# Antibody substitutions against a glutaredoxin domain protein

The target is a glutaredoxin domain-containing protein. The binding site combines a strand running from D78 to F81, the following D82, and a helix bearing E55, R59 and L60.

Target sequence: MGAFFLPATTRRTLKIKLYTTPTCGTCKMAGRRLDSAGADVEIVDLTEHPDLLAELKSRLNKGVSEQIQVPLFEDENDEIFDITGLPGLVARVKQ

The binder is an antibody Fv, numbered sequentially along VH and VL. Initially, its CDR-H3 pairs backbone to backbone with the target strand, while CDR-H2 arginines meet target E74 and D78.

Starting design: VH: EVQLVESGGGLVKPGGSLRLSCAASGFDVFFNNMHWVRQAPGKGLEWVSSIRRLGGRTYYADSVKGRFTISRDNSGNSLFLQMNSLRVEDTAVYYCARSTPVIHIGGTVTSSFNWGQGTLVTVSS VL: QSVLTQTPSASGTPGQRVTISCSGSRSNIGRGPVYWFQQFPGAAPQLLIYRNNYRPSGVPARFSGSKSDTSASLAISGLRSEDEAHYYCAAWDRSLRGAVFGGGTKVTVL

Structure prediction before any mutation:
Amino acid sequence: MGAFFLPATTRRTLKIKLYTTPTCGTCKMAGRRLDSAGADVEIVDLTEHPDLLAELKSRLNKGVSEQIQVPLFEDENDEIFDITGLPGLVARVKQ
Amino acid sequence: EVQLVESGGGLVKPGGSLRLSCAASGFDVFFNNMHWVRQAPGKGLEWVSSIRRLGGRTYYADSVKGRFTISRDNSGNSLFLQMNSLRVEDTAVYYCARSTPVIHIGGTVTSSFNWGQGTLVTVSS
Amino acid sequence: QSVLTQTPSASGTPGQRVTISCSGSRSNIGRGPVYWFQQFPGAAPQLLIYRNNYRPSGVPARFSGSKSDTSASLAISGLRSEDEAHYYCAAWDRSLRGAVFGGGTKVTVL
Repeated sequence: MGAFFLPATTRRTLKIKLYTTPTCGTCKMAGRRLDSAGADVEIVDLTEHPDLLAELKSRLNKGVSEQIQVPLFEDENDEIFDITGLPGLVARVKQ
Repeated sequence: EVQLVESGGGLVKPGGSLRLSCAASGFDVFFNNMHWVRQAPGKGLEWVSSIRRLGGRTYYADSVKGRFTISRDNSGNSLFLQMNSLRVEDTAVYYCARSTPVIHIGGTVTSSFNWGQGTLVTVSS
Repeated sequence: QSVLTQTPSASGTPGQRVTISCSGSRSNIGRGPVYWFQQFPGAAPQLLIYRNNYRPSGVPARFSGSKSDTSASLAISGLRSEDEAHYYCAAWDRSLRGAVFGGGTKVTVL
């Protein structure tokens, strides 16, 4: 929950984790857009984190063999967004 | 089905120690934020401690810092609270709880928060 | 002594609307999402509202949450006798580096 979101650290620059794969062109464009807006973007390659990928599949009601759509974004409030959330994240970063 | 079952509560004298356990099923504790929340008889909810999903950073209420230690056993899928130097004011029902991130996918928002049934700790002479 | 201040009690007759307030600060409600829990007598709490205004599956639409500035509100429309319970708001507090709860509101159905 939100009360049970445990932010890592408090900073003036918004920190965004960007979950990617090596071949995701949309992920690269999204990362550059967030970086240009002023976010602190941390790239997380899901092919290097199979346990995290499995957890994300479970939360998204995906089967083991189904693909997760990237990019995914995680903010400092333990909230995760897909590409449809990118405009809102960019707006929050520019504030 | 998500389940959380606390155990280890009981009667203890001031200055004593107890170790609470929480057996989890239906989810992996490693991937979830885990919490201890207590409720003194006739009183409200008071957050005690949390351990963050993945890296396991821990947080404590000021009232328990230095006395209580939260931990988890990922292979045994369990959460623990080691309580030392117990005081009368630590008397409460202790709840184990699990929370997930809030996930926004295609306009759909989902999250979960689950509670165990609680275990009673009584600190009395 | 709770960090979040809730109205201690609220009451109504069946069918009425009841509103519960939760007042916090810039370090908690003003910076992050608010959660609401329902607790029936003798039972563990249950999640009622997450992230300000979202309902988990199984929570009736007559429960609604909102947040403005550093305060939050829970509304129960069409009050029913089964709504008699304690209600708690909660948030993360960045100054205390921990979760904070309101003191609870006892809702009575007359």

The structures and binding effects here are a model's predictions, not measurements. Each variant is compared with the parent, the best design so far.

## VH F to M at position 113

What happens to predicted binding with F to M at VH position 113 is that it goes down. This CDR-H3 phenylalanine has no lasting target contact, and the variant cannot be placed reliably. The ring may support the loop better than flexible methionine does.

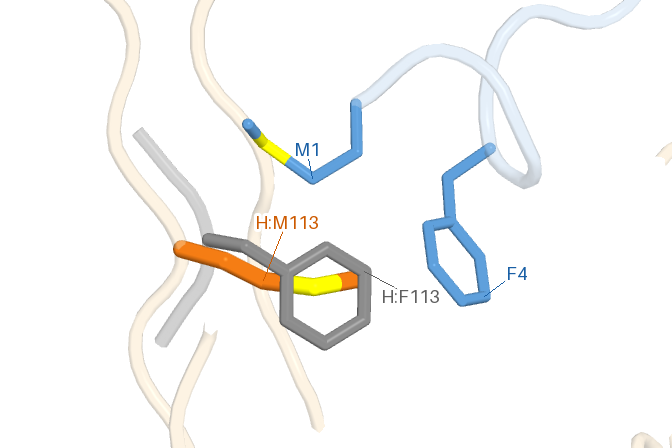
VH F to M at position 113, overlaid on the parent's pose near target M1 and F4, with the old side chain gray, the new orange and the target blue. Throughout, dashed lines are the polar contacts of just the one model drawn; some don't hold up in repeat predictions, and the text doesn't count them.

## VH H to R at position 104

All told, the variant with H to R at VH position 104 is predicted to bind much more weakly. The histidine hydrogen-bonds to target E79, rests against I80 and F81, and pairs its backbone with I80 and D82. Arginine yields no trustworthy pose, suggesting that a compact ring matters more here than a charge complementary to E79.

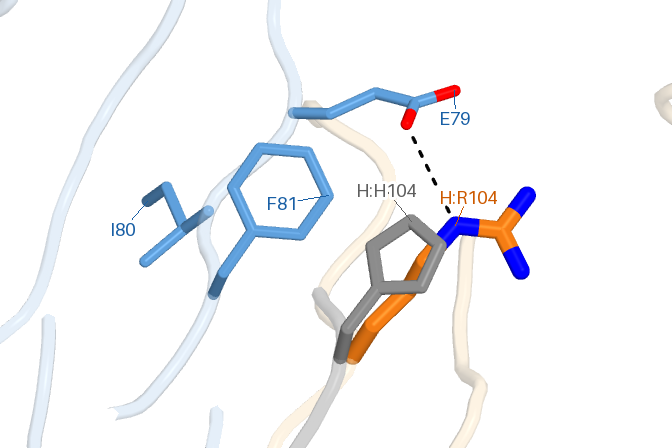
VH H to R at position 104, with target E79, I80 and F81.

## VH G to D at position 55

Within VH, changing G to D at position 55 greatly increases predicted affinity. Neither residue holds a contact with the target from this CDR-H2 position. Instead the pose shifts: VL W92 gains target F5, VH R52 gives up its salt bridges to E74 and D78, and VL P33 leaves N77. The effect seems indirect, perhaps through loop shape. This variant becomes the parent.

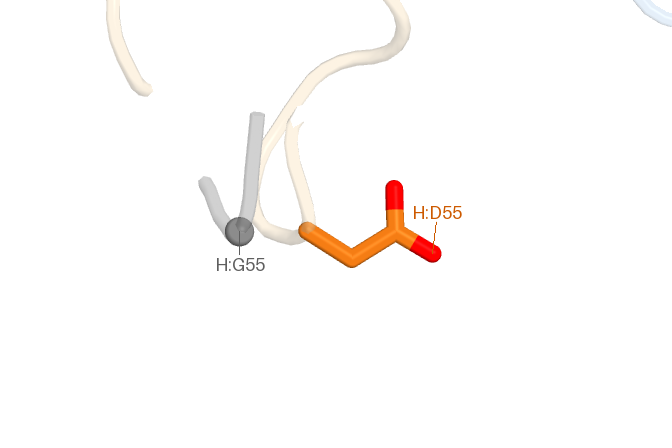
VH G to D at position 55, with no target residue close enough to draw.

## VH N to F at position 32

Relative to the parent, N to F at VH position 32 makes a better predicted binder. In CDR-H1, a hydrogen bond to target R59 gives way to a ring lying against S58 and R59, plausibly because aromatic faces suit arginine. VH R53 also gains a salt bridge to E55, although it nears the like-charged R59, and VH N33 loses its bond to D78. The substitution is kept.

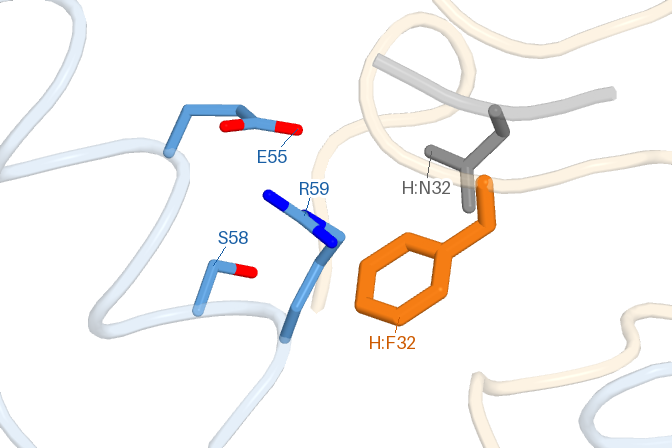
VH N to F at position 32, with target E55, S58 and R59.

## VH F to L at position 32

With F to L at VH position 32, the binder is expected to grip much worse. Leucine still meets target R59 but loses S58, and VH V102 loses its backbone bond to D78. Hydrophobicity alone seems insufficient, as leucine offers neither phenylalanine's flat face nor asparagine's hydrogen bond.

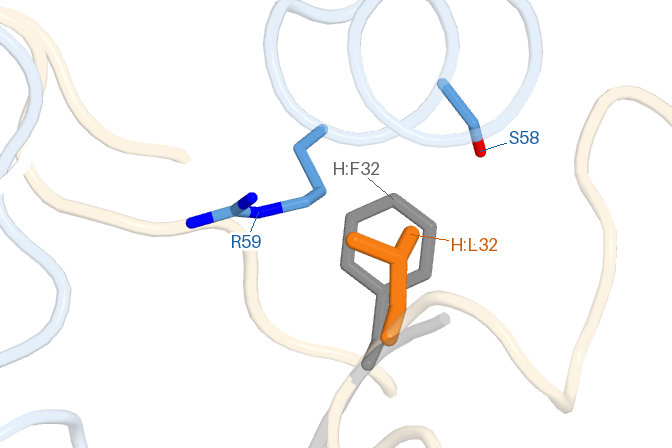
VH F to L at position 32, with target S58 and R59.

## VH T to H at position 100

The variant with T to H at VH position 100 underperforms the parent in predicted binding. Threonine only grazes target G2 and D78, whereas histidine hydrogen-bonds to the R59 backbone. However, VH P101 loses I80 and VH V102 loses its backbone bond to D78. The new bond probably comes at the expense of CDR-H3's fit along the strand.

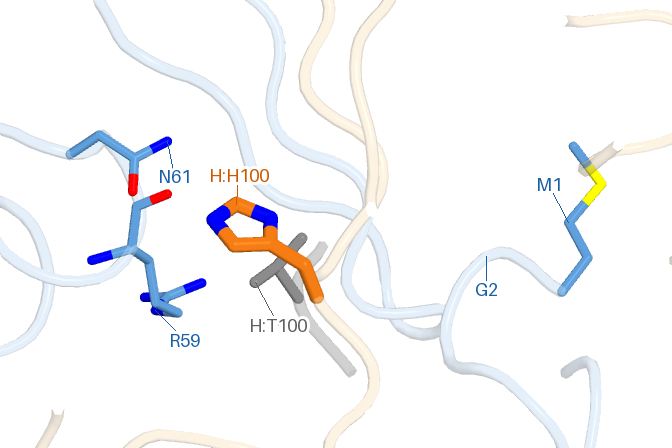
VH T to H at position 100, with target M1, G2, R59 and N61.

## VH R to K at position 53

With R to K at VH position 53, what happens to computed binding is a steep fall. Lysine keeps the salt bridges to target E74 and D78 and stays beside R59, but loses E55. VH P101 also slips off I80. Arginine's broad guanidinium group may span these acids in a way that lysine's single amine cannot.

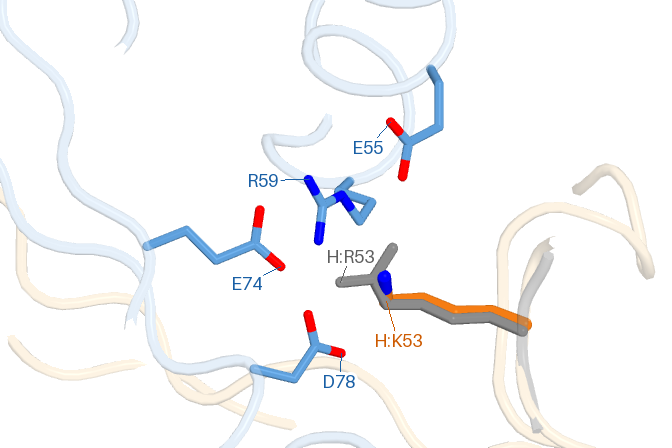
VH R to K at position 53, with target E55, R59, E74 and D78.

## VH T to L at position 100

All told, the variant with T to L at VH position 100 binds no differently in the prediction. Glancing contact with target G2 and D78 becomes glancing contact with F4, and VH N33 regains its bond to D78. Unlike histidine, leucine leaves the strand pairing intact, which may explain why it is tolerated. The parent stays.

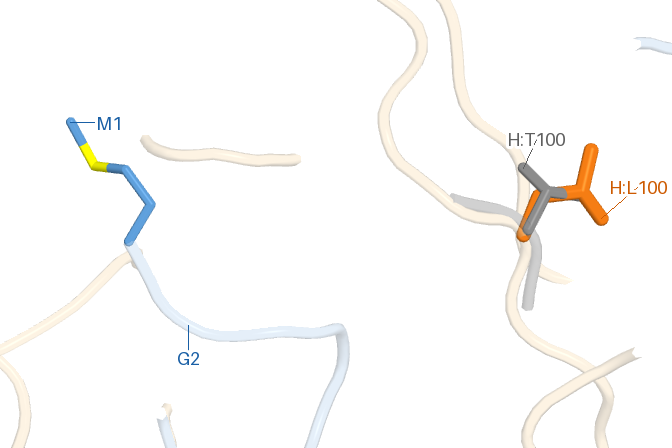
VH T to L at position 100, with target M1 and G2.

## VH F to N at position 32 and S to T at position 112

Within VH, combining F to N at position 32 with S to T at position 112 leaves predicted affinity about the same. Asparagine restores the hydrogen bond to target R59, the pose shifts, and VH R53 loses E55. Position 112 has no persistent target contact either way. Threonine may offset the reversion, or phenylalanine's advantage may be modest, and this pair cannot tell us which. Neither substitution is kept.

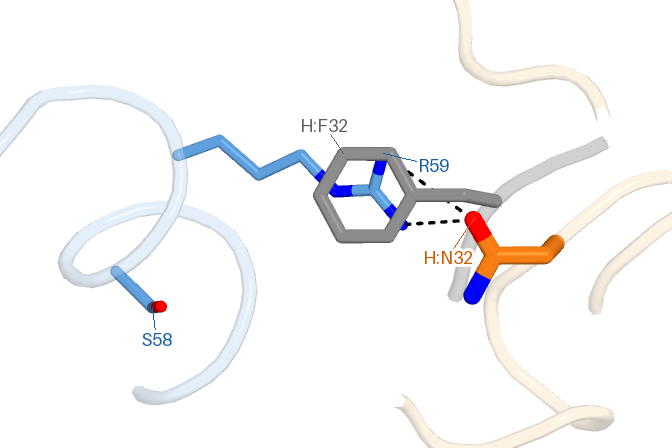
VH F to N at position 32, with target S58 and R59.

## VL R to H at position 94

Relative to the parent, R to H at VL position 94 gives an equivalent predicted binder. This CDR-L3 residue trades a hydrogen bond to target T10 for a light brush with P7 and A8. The bond appears dispensable, and the parent is unchanged.

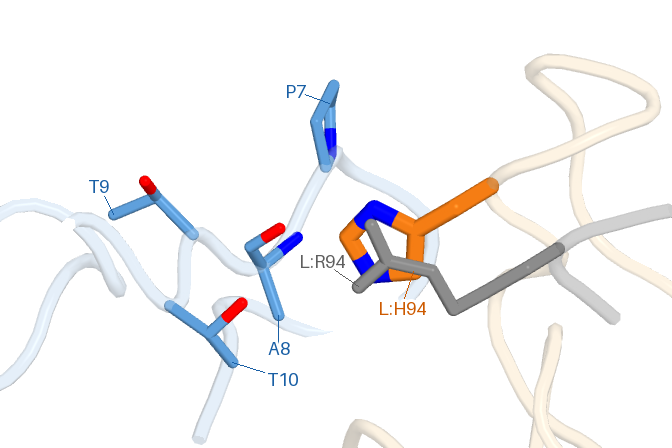
VL R to H at position 94, with target P7, A8, T9 and T10.

## VH S to F at position 99

With S to F at VH position 99, the modelled grip is much worse. Serine nestles against target M1 and hydrogen-bonds to its backbone, while phenylalanine meets A3 and F4 instead. VH F32 loses S58, VH R53 loses its packing against R59, and VH P101 loses I80. The added bulk at the base of CDR-H3 probably unsettles the surrounding interface.

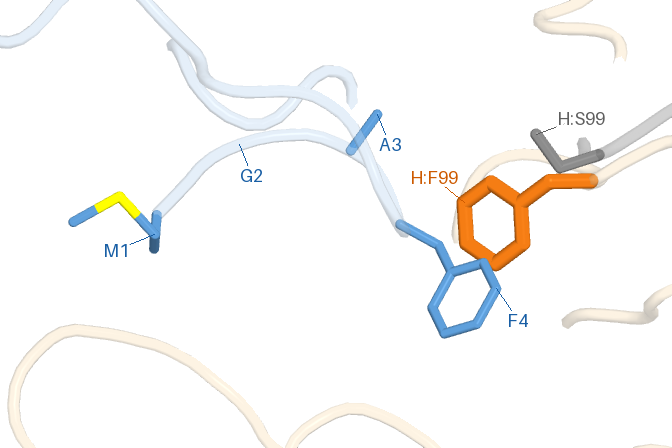
VH S to F at position 99, with target M1, G2, A3 and F4.

## VH P to Y at position 101

In predicted binding, the variant with P to Y at VH position 101 falls far short of the parent. Proline sits against target R59, D78 and I80, where helix and strand come together. With tyrosine, the model finds no dependable arrangement. The larger residue may crowd this spot, and it removes proline's backbone restraint.

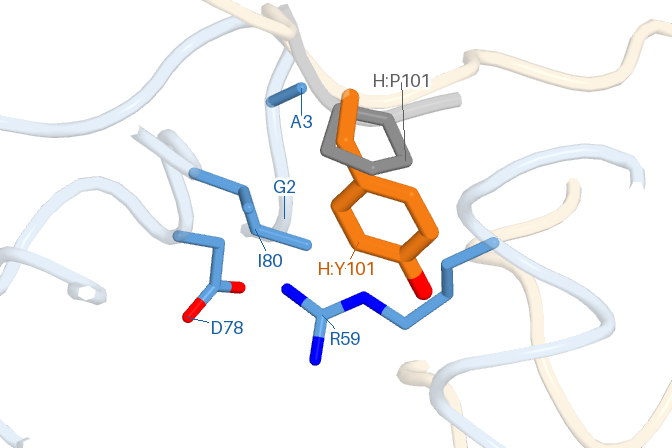
VH P to Y at position 101, with target G2, A3, R59, D78 and I80.

## VH V to I at position 102 and VL R to D at position 94

With V to I at VH position 102 and R to D at VL position 94, predicted binding goes up. Isoleucine, beta-branched and suited to strands like valine, keeps the backbone bonds to target D78 and I80 and the contact with E79. Aspartate drops the bond to T10 without replacing it. These contacts do not explain the gain, and neither substitution can be credited alone. Both are carried forward.

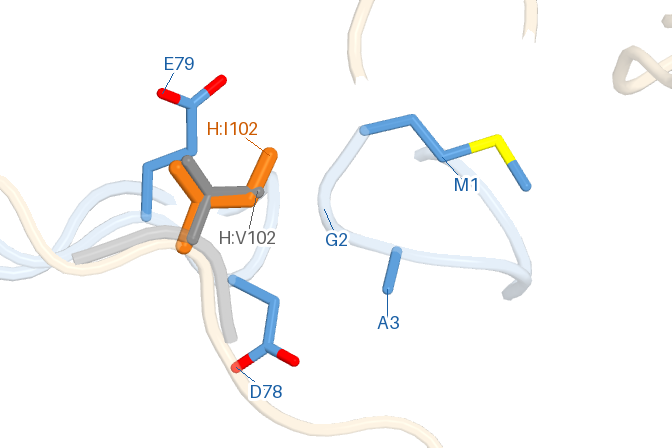
VH V to I at position 102, with target M1, G2, A3, D78 and E79.

## VH L to F at position 54 and VL Y to P at position 35

All told, the variant with L to F at VH position 54 and Y to P at VL position 35 is predicted to bind far more weakly. VH 54 leaves target E55 and merely skims K17, while VH R53 loses its E55 salt bridge. VL 35 exchanges a hydrogen bond to the G2 backbone for contact with F4. Either substitution, or both, could be responsible.

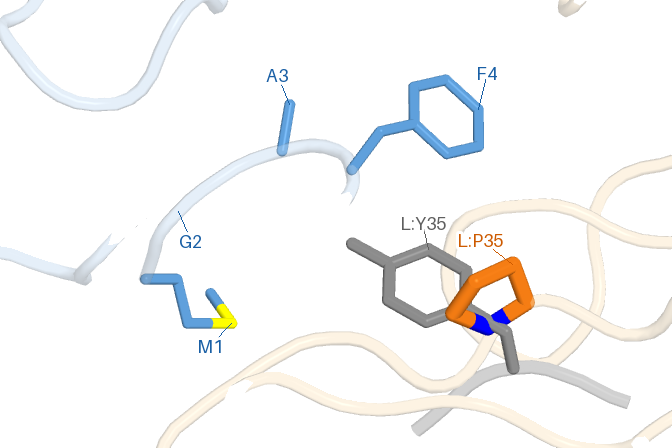
VL Y to P at position 35, with target M1, G2, A3 and F4.

## VH P to V at position 101 and I to E at position 102

Within VH, pairing P to V at position 101 with I to E at position 102 sharply decreases computed affinity. Valine touches target D78 and E79 but loses R59 and I80. Glutamate loses the backbone bond to D78 and puts negative charge beside E79, which in turn loses its hydrogen bond to VH H104. Repulsion and the missing proline are both plausible causes.

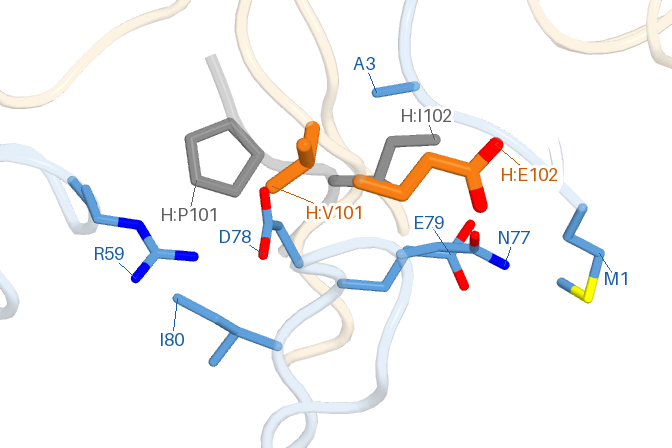
VH P to V at position 101 and I to E at position 102, with target M1, A3, R59, N77, D78, E79 and I80.

## The resulting design

The best design carries N to F at position 32, G to D at position 55 and V to I at position 102 in VH, plus R to D at position 94 in VL. It is predicted to bind far better than the start, with a confidently modelled interface.

Final design: VH: EVQLVESGGGLVKPGGSLRLSCAASGFDVFFFNMHWVRQAPGKGLEWVSSIRRLDGRTYYADSVKGRFTISRDNSGNSLFLQMNSLRVEDTAVYYCARSTPIIHIGGTVTSSFNWGQGTLVTVSS VL: QSVLTQTPSASGTPGQRVTISCSGSRSNIGRGPVYWFQQFPGAAPQLLIYRNNYRPSGVPARFSGSKSDTSASLAISGLRSEDEAHYYCAAWDDSLRGAVFGGGTKVTVL

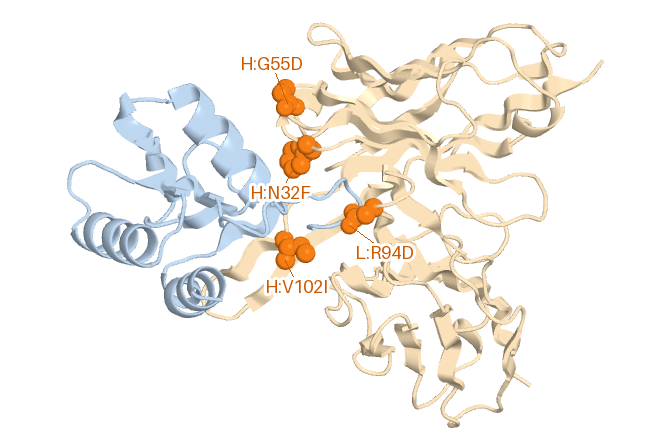
The final complex, with the target pale blue, the binder pale orange and side chains differing from the start as orange spheres.

## What this target wants

The predictions favor a CDR-H3 that pairs its backbone with target D78, I80 and D82. That means proline at VH 101, a beta-branched hydrophobic residue at VH 102, and histidine at VH 104 bonding to E79, which also forms a salt bridge with VL R51.

At the helix, they favor arginine at VH 53, reaching target E55 and E74, and phenylalanine at VH 32 against R59, though asparagine remains a possible alternative. Aromatic residues, including VL W92 and VH F113, meet the target's N-terminal F4 to P7 segment. Aspartate is favored at VH 55 despite lacking a direct contact.

The predictions argue against bulky rings at VH 99 and 101, histidine at VH 100 and, less certainly, an acid beside target E79. Even similar-looking replacements, such as lysine at VH 53 or leucine at VH 32, are disfavored, and a new contact seems worth little if it loosens the strand pairing.